Nanobody substitutions against a transcriptional antiterminator

The target is a transcriptional antiterminator from Gammaproteobacteria.

Target sequence: MTNNYQPIDCSAHDILLEVATFQRTVEIVFRDEAGQIQAFHDRIRDVFTRAGEEFLLLGRGQLIRLDHLILVDGKPVTQGGKVSA

Starting nanobody, numbered sequentially along the chain: QVQLVESGGALVQPGGSLRLSCAASGFTFRLLNMSWYRQAPGKEREWVAAIYWNGGSTSYEDSVKGRFTISRDDARNTVYLQMNSLKPEDTAVYYCARRDVDENVVYSYWGQGTQVTVSS

This is the structural model for those sequences.
């Protein structure tokens, strides 16, 4: 959870901020603390920094560290997300 | 590989009903979810409904809650969208999307779309 945080790139940040600003309900695919891939459709209430790490707060109240995100709104955030033909 | 074929789009009157189908063929990865999206002319594609294999839950965009129902028939590899109380605002091309997972990678597949038109 806390070690080896890798910041996401600027284009992925722009996606998160747009979704949060317009309060859109979107698909969020991420790796949970147990290492399993999870998905929800929810809103992003906030994106914030704590102790040098960035987090996403879902409408349901769940926190996800940004480097555990895979896809948001169908767009890759980290290398685990891909679009196929 | 994976192919998705939507069907069931038609012209209907306001207040009418339609059932869309999305038939999947080909399978190489663990299914995560299947979803319906729609795109009206001049607008961005927007999510409508999803059904998840991990936990079996469903979810809906606010404007369709109570009117649309997503369901599945695993024997036929098919996902359905039952659309009731249709409104002109529901006019769009409806797309089926599938997410699969293979260890650390999520794969996304799209169908060609089916036209739904709600008009007097």
């Amino acid at each position: 959870m806390t070690n080896n945080y890798q910041p996401i790139d600027c284009s992925a940040h722009d996606i998160l901020l747009e979704v949060a600003t317009f309060q859109r309900t979107v698909e969020i695919v991420f790796r949970d603390e147990a290492g399993q891939i999870q998905a929800f459709h929810d809103r992003i209430r906030d994106v914030f920094t704590r102790a040098g790490e960035e987090f996403l707060l879902l409408g349901r109240g769940q926190l996800i560290r940004l480097d555990h995100l895979i896809l948001v709104d169908g767009k890759p955030v980290t290398q685990g997300g891909k679009v196929s033909a | 590989q994976v192919q998705l074929v939507e069907s069931g789009g038609a012209l209907v009157q306001p207040g009418g009903s339609l059932r869309l189908s999305c038939a999947a063929s080909g399978f190489t990865f663990r299914l995560l979810n299947m979803s319906w999206y729609r795109q009206a002319p001049g607008k961005e594609r927007e999510w409508v409904a999803a059904i998840y294999w991990n936990g079996g839950s469903t979810s809906y965009e606010d404007s369709v809650k109570g009117r649309f129902t997503i369901s599945r028939d695993d024997a036929r590899n098919t996902v359905y969208l039952q659309m009731n109380s249709l409104k002109p605002e529901d006019t769009a091309v409806y797309y089926c999307a599938r997410r699969d997972v293979d260890e650390n990678v999520v794969y996304s597949y799209w169908g060609q779309g089916t036209q739904v038109t709600v008009s007097s």

All structures and outcomes here come from prediction rather than measurement.

1. Problem: Each design is compared with its parent, the best sequence so far, beginning with the starting nanobody. What does R99T do in the binder's CDR3? Solution: Predicted affinity decreases sharply, and the parent stays. R99 lies against target E27 and forms a salt bridge with it, whereas the threonine design has no reliable pose. A short, neutral side chain cannot supply that charge pairing, which may matter in this parent.

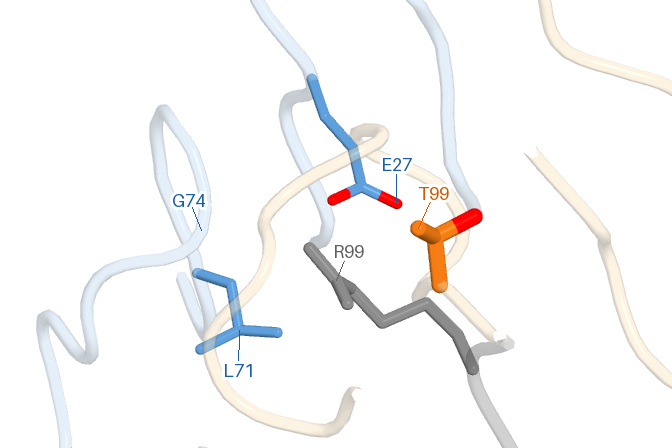
R99T overlaid on the parent's pose, with the old side chain gray, the new one orange, and target E27, L71 and G74 blue. Throughout, dashed lines are the polar contacts of just the one model drawn; the discussion ignores those that don't recur across predictions.

2. Problem: How does the binder fare with L32I in CDR1 and V105H in CDR3 together? Solution: It underperforms badly in silico, and neither substitution is kept. In the parent, L32 rests on target A39 and V105 on target K82. Isoleucine branches closer to the backbone, and histidine is larger and more polar than valine. Either could disturb the fit, but the complex is uncertain and their effects cannot be separated.

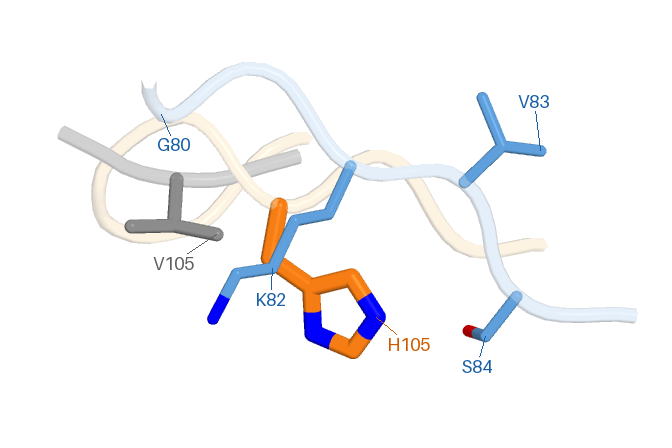
V105H with target G80, K82, V83 and S84.

3. Problem: What happens when V101Y puts an aromatic ring into CDR3? Solution: The design is inferior by the score and is set aside. Binder V101 makes a hydrophobic contact with target I37, while the tyrosine design cannot be placed with confidence. The ring may be too bulky for a spot that suits valine.

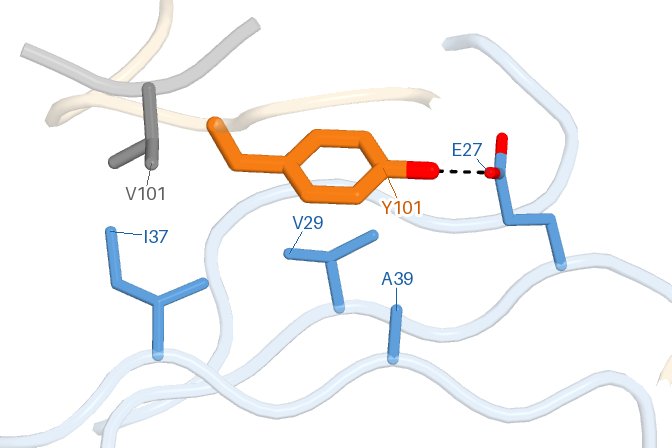
V101Y with target E27, V29, I37 and A39.

4. Problem: How does a charged substitution at the same position, V101E, compare with the parent? Solution: It is expected to hurt greatly, so valine stays. No dependable pose emerges. A carboxylate beside nonpolar target I37 would probably give up favorable contact with water and receive little in return.

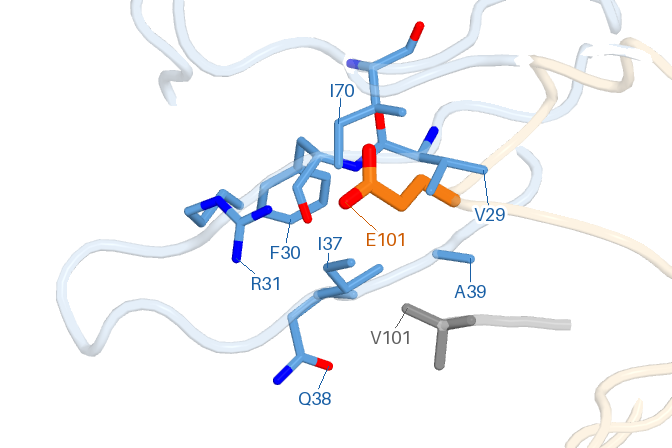
V101E overlaid on the parent's pose, with target residues including V29, R31, I37 and I70.

5. Problem: What is the effect of R99H in CDR3? Solution: Predicted affinity decreases, and the parent is retained. The histidine design gives no trustworthy geometry to compare with arginine's salt bridge to target E27. Histidine is shorter and mostly uncharged at neutral pH, so it plausibly replaces that interaction poorly here.

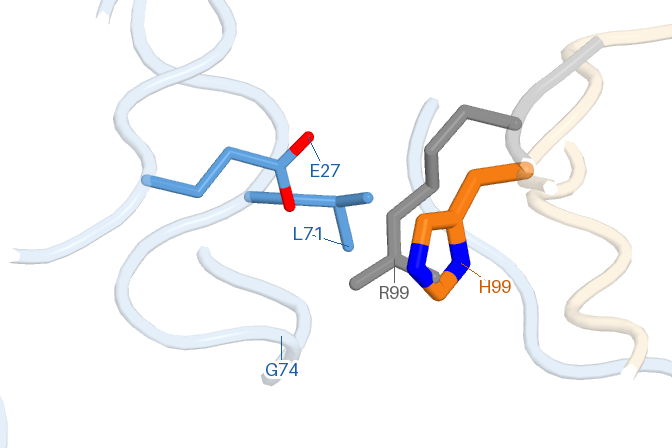
R99H overlaid on the parent's pose, with target E27, L71 and G74.

6. Problem: What follows from Y109S, at the end of CDR3? Solution: This design is far inferior by the score and is dropped. Binder Y109 lies against S84, near the target's C terminus, and with serine the binding mode becomes uncertain. The broad ring probably supplies packing surface that a small side chain cannot.

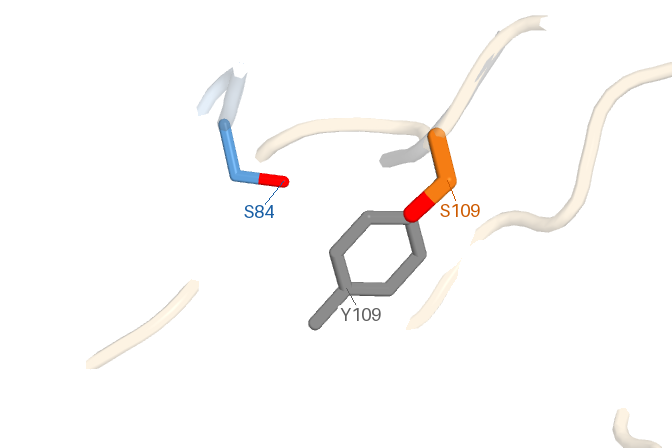
Y109S overlaid on the parent's pose, with target S84.

7. Problem: One position earlier in CDR3, what does S108I do? Solution: Predicted affinity increases, and this design becomes the parent. Binder S108 hydrogen-bonds through its backbone to target S84, whereas I108 only grazes target A85, so local contacts do not explain the gain. Changes elsewhere may contribute. Binder R30 gains a hydrogen bond to the backbone of target I37, binder Y37 gains one to target H41, and binder V106 trades contact with target L71 for target V29.

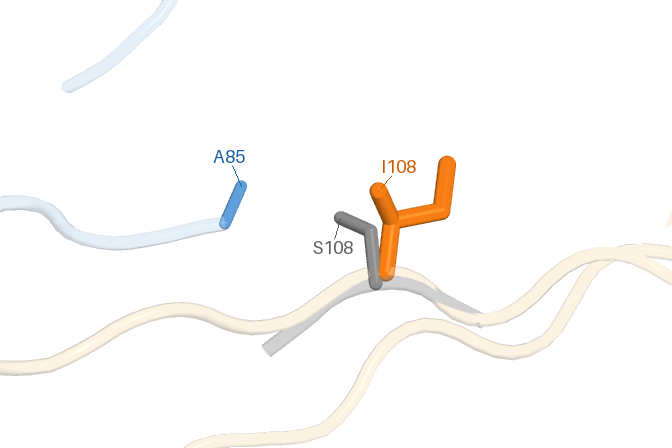
S108I with target A85, the old binder overlaid on the new pose.

8. Problem: Y52F removes a hydroxyl group from CDR2. How does the design respond? Solution: It underperforms in silico, so tyrosine stays. Binder Y52 sits against target A39 and F40 and hydrogen-bonds to both the backbone and side chain of target H41. Phenylalanine packs against all of these residues but makes no such bonds, and binder Y37 also loses its bond to H41. Packing alone apparently cannot make up for the polar contacts.

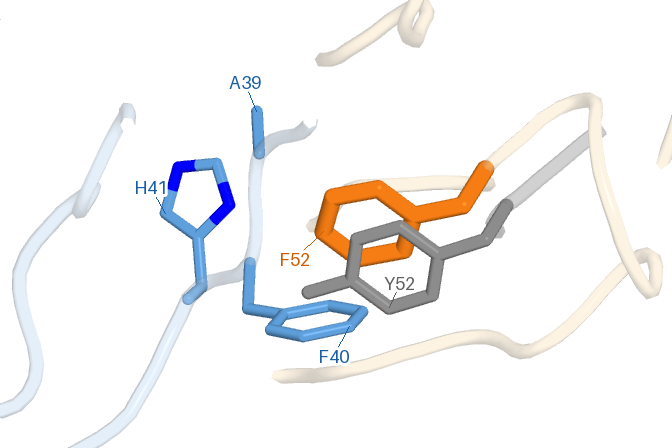
Y52F with target A39, F40 and H41.

9. Problem: What comes of enlarging a CDR1 side chain with L32W? Solution: Predicted affinity decreases steeply, and the substitution is discarded. In this parent, binder L32 nestles against target I37, Q38 and A39. The tryptophan design has no convincing placement, perhaps because its rigid indole cannot fit against this stretch as leucine does.

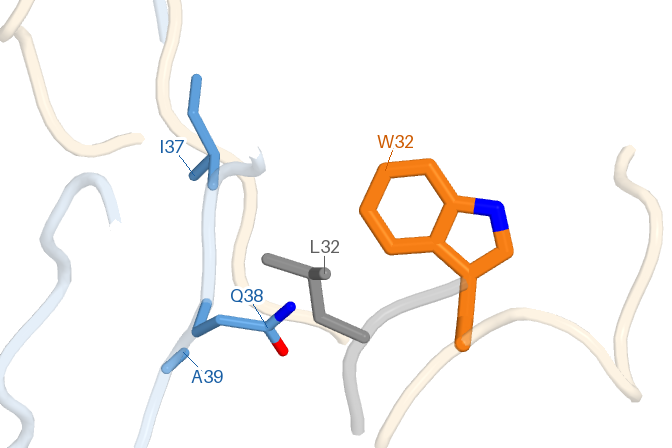
L32W overlaid on the parent's pose, with target I37, Q38 and A39.

10. Problem: With I108 in the parent, how does R99N fare in CDR3? Solution: It underperforms by a wide margin in silico and is not kept. Arginine forms a salt bridge with target E27, while the asparagine complex is too uncertain to read. The neutral, polar amide may give up that interaction without offering useful packing in exchange.

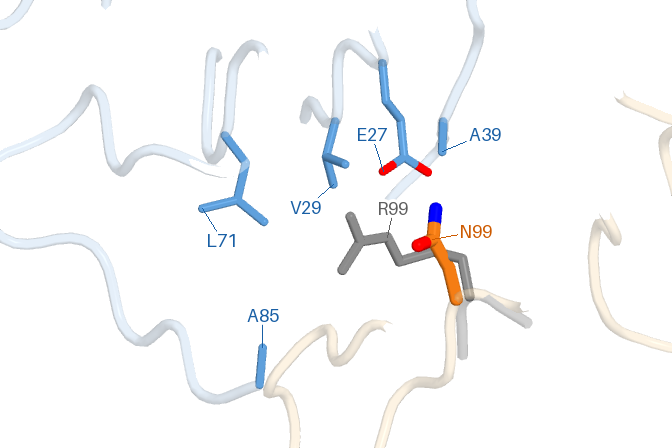
R99N overlaid on the parent's pose, with target residues including E27, V29 and L71.

11. Problem: What does the CDR1 substitution R30I do? Solution: It is expected to hurt severely, and the parent stands. Binder R30 donates a hydrogen bond to the backbone of target I37, which an isoleucine side chain cannot do. That loss may contribute, although there is no reliable pose in which to check it.

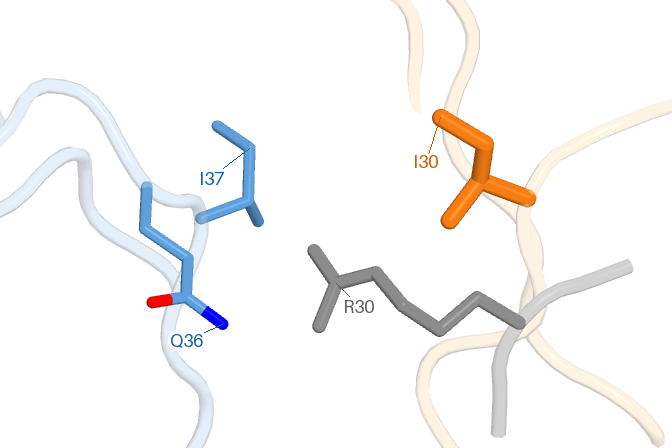
R30I with target Q36 and I37.

12. Problem: How does V106S, within CDR3, affect the design? Solution: The result is much inferior by the score, so V106 remains. This valine packs against target V29 and I37, nonpolar residues on the target's strands. With serine the binder finds no well-defined placement, which suggests that this patch needs a hydrophobic partner.

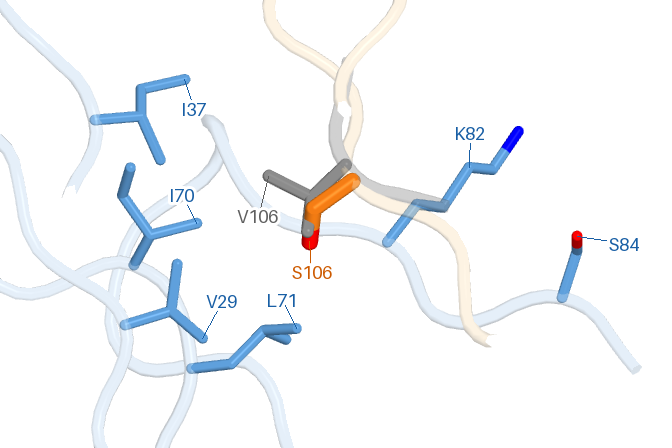
V106S with target residues including V29, I37, I70 and L71.

13. Problem: What happens when R30T in CDR1 is paired with I108S in CDR3? Solution: Predicted affinity decreases, and neither is carried forward. Binder T30 loses arginine's hydrogen bond to the backbone of target I37 and makes no consistent contact. Binder S108 exchanges a glancing touch on target A85 for a backbone hydrogen bond with target S84. That bond evidently is not enough, but the cost cannot be divided between the substitutions.

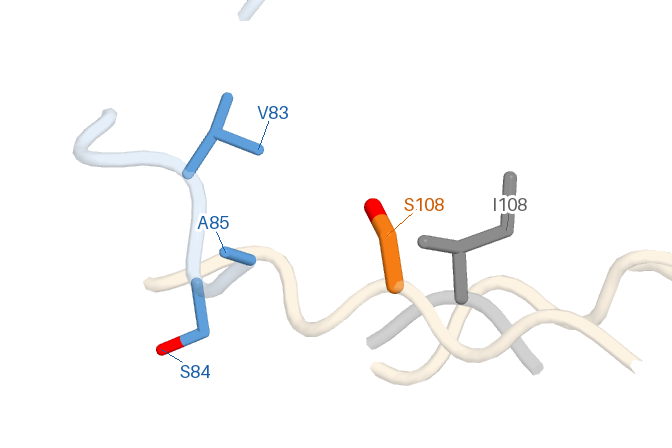
I108S with target V83, S84 and A85.

14. Problem: Y52M swaps a CDR2 ring for a flexible chain. What is the outcome? Solution: The design underperforms heavily in silico and is rejected. Tyrosine covers target A39 and F40 and hydrogen-bonds to target H41, while methionine yields no credible complex. Since phenylalanine costs less in design 8, both the ring and the hydroxyl appear to contribute.

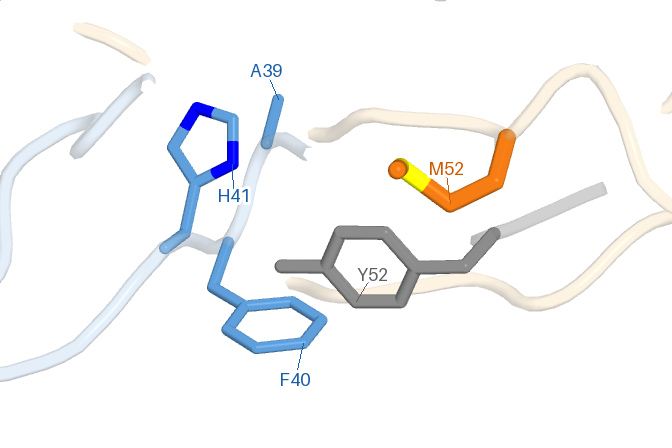
Y52M with target A39, F40 and H41.

15. Problem: What does R99T do in CDR3 of the current parent, which carries I108? Solution: It outperforms in silico and becomes the new parent. T99 replaces the salt bridge to target E27 with a hydrogen bond and packing against the same residue. Binder V106 and I108 gain contact with target L71, and binder Y109 with target S84, while binder L32 loses target I37. The same substitution is strongly unfavorable in design 1, and the two parents differ only at position 108. A smaller residue at 99 may pay off when a hydrophobic residue at 108 can settle against L71.

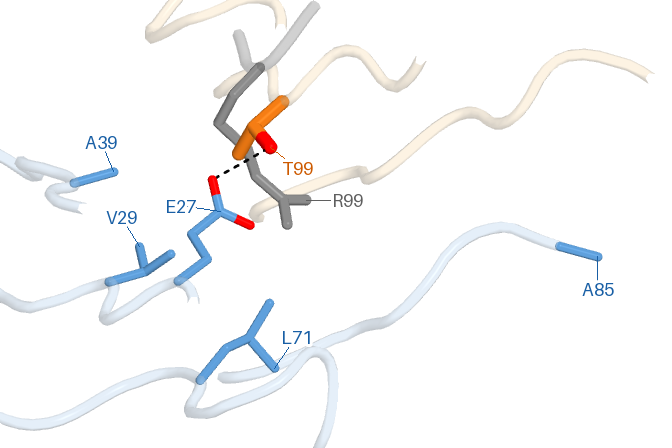
R99T with target residues including E27, V29 and L71.

16. Problem: How does the CDR3 substitution I108W compare with this parent? Solution: It is expected to hurt considerably, so the parent is unchanged. Binder I108 now rests on target L71, and the tryptophan design lacks a dependable pose. Both side chains are hydrophobic, so size or shape is the likelier difficulty.

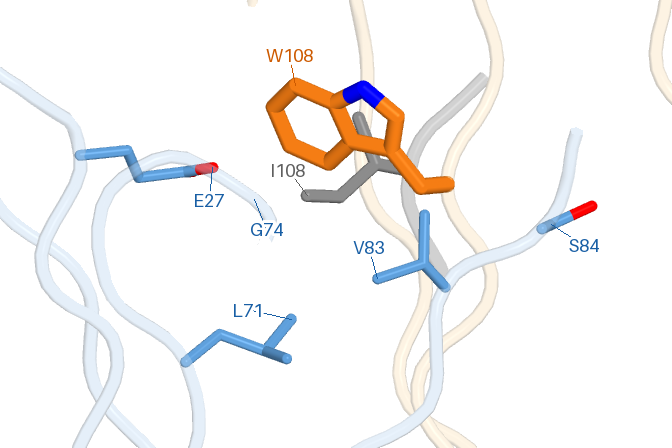
I108W overlaid on the parent's pose, with target residues including L71, G74 and V83.

17. Problem: What results from trimming a CDR3 side chain with V101A? Solution: Predicted affinity decreases greatly, and valine is kept. Alanine may be too short to preserve valine's contact with target I37, though the modelled complex is too uncertain to show this. Taken with the tyrosine and glutamate designs, the result suggests a preference for a medium-sized nonpolar side chain.

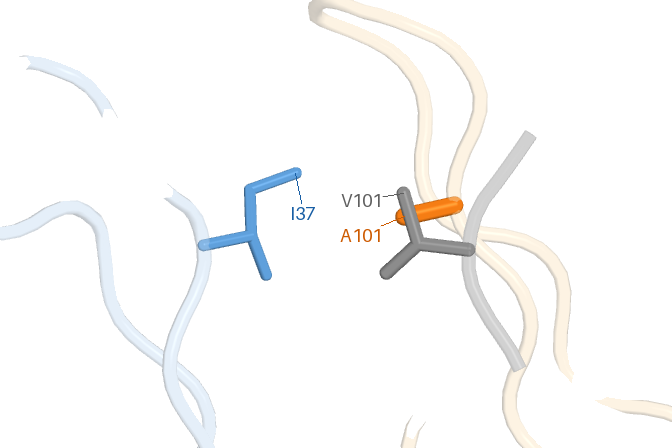
V101A with target I37.

18. Problem: How do T99I and I108L perform together in CDR3? Solution: The design is superior by the score, and both pass into the new parent. Binder I99 loses threonine's hydrogen bond to target E27 and only brushes target E27, V29 and L71. Binder L108 keeps the contact with target L71, adds target G74 and V83, and forms backbone hydrogen bonds with target K82 and S84. Elsewhere, binder S35 hydrogen-bonds to target E27, binder E44 forms a salt bridge with target K75, and the backbone of binder N104 bonds to target R31. In exchange, binder Y37 loses its bond to target H41, and binder Y52 loses target F40 and the H41 backbone. The closer fit around 108 is a plausible cause, but neither substitution can be credited alone.

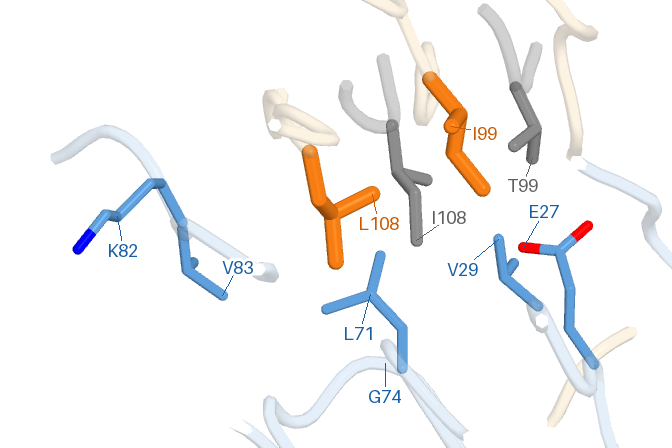
I108L and T99I with target E27, V29, L71, G74, K82 and V83.

19. Problem: With I99 in place, what does L108S do in CDR3? Solution: It is far inferior by the score, and leucine stays. Binder S108 keeps the backbone hydrogen bonds with target K82 and S84 and still touches target V83, but no longer reaches target L71 or G74. Binder S35, E44 and A50 lose their contacts with target E27, K75 and H41, respectively, while binder R45 gains a hydrogen bond to the backbone of target D73. Because the backbone pairing survives, leucine's side-chain packing appears to be important.

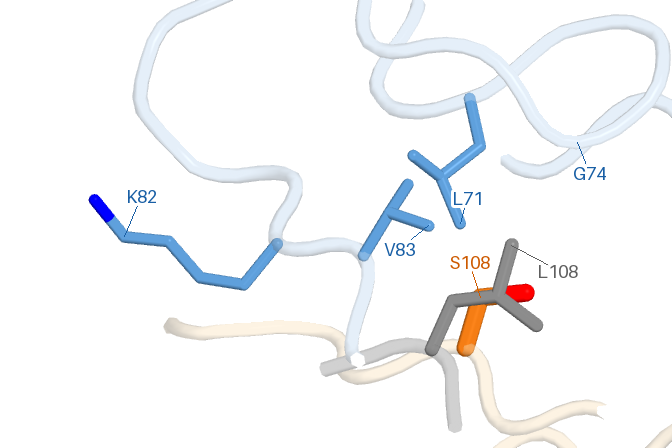
L108S with target L71, G74, K82 and V83.

The best overall is design 18, which differs from the start by R99I and S108L. It is far superior to the start by the score, and its interface is predicted with moderate confidence.

Final sequence: QVQLVESGGALVQPGGSLRLSCAASGFTFRLLNMSWYRQAPGKEREWVAAIYWNGGSTSYEDSVKGRFTISRDDARNTVYLQMNSLKPEDTAVYYCARIDVDENVVYLYWGQGTQVTVSS

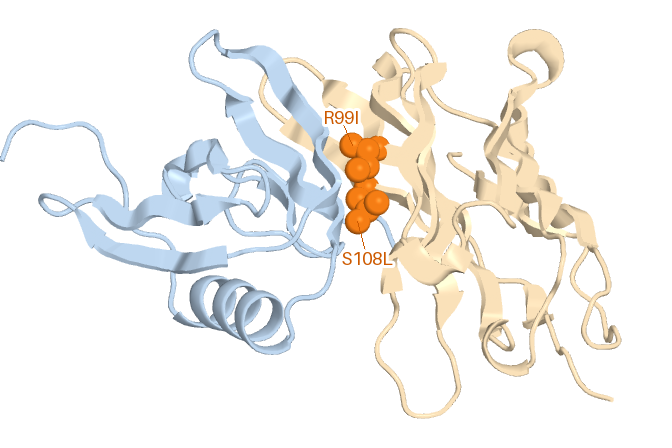
The whole final complex, with the target pale blue, the binder pale orange and the side chains changed by R99I and S108L as orange spheres.

The predictions favor a binder whose CDR3 pairs with the target's C-terminal backbone while covering the nonpolar surface beside it. Binder V106 and L108 do both, hydrogen-bonding along target G80, K82 and S84 and, between them, packing against target V29, I37, I70, L71 and V83. Medium-sized aliphatic side chains suit these positions and binder position 101, which meets target I37. At binder position 109, tyrosine is favored over serine against target S84.

Around target A39 and H41, the predictions favor binder Y52, with both ring and hydroxyl, supported by binder L32 and W47. Arginine is the preferred residue among those tried at binder position 30. Target E27 has polar partners in binder N33, S35 and Y37, and need not form a salt bridge. Compact, branched threonine or isoleucine can serve at binder position 99 when 108 is aliphatic, so these two positions are best chosen together.

The substitutions expected to hurt include tryptophan at binder position 32 or 108, serine at 106, 108 or 109, and phenylalanine or methionine at 52. The predictions also argue against alanine, tyrosine or glutamate at 101, and against L32I combined with V105H. At 99 they disfavor histidine and asparagine in the parents tested, and threonine while 108 is still serine.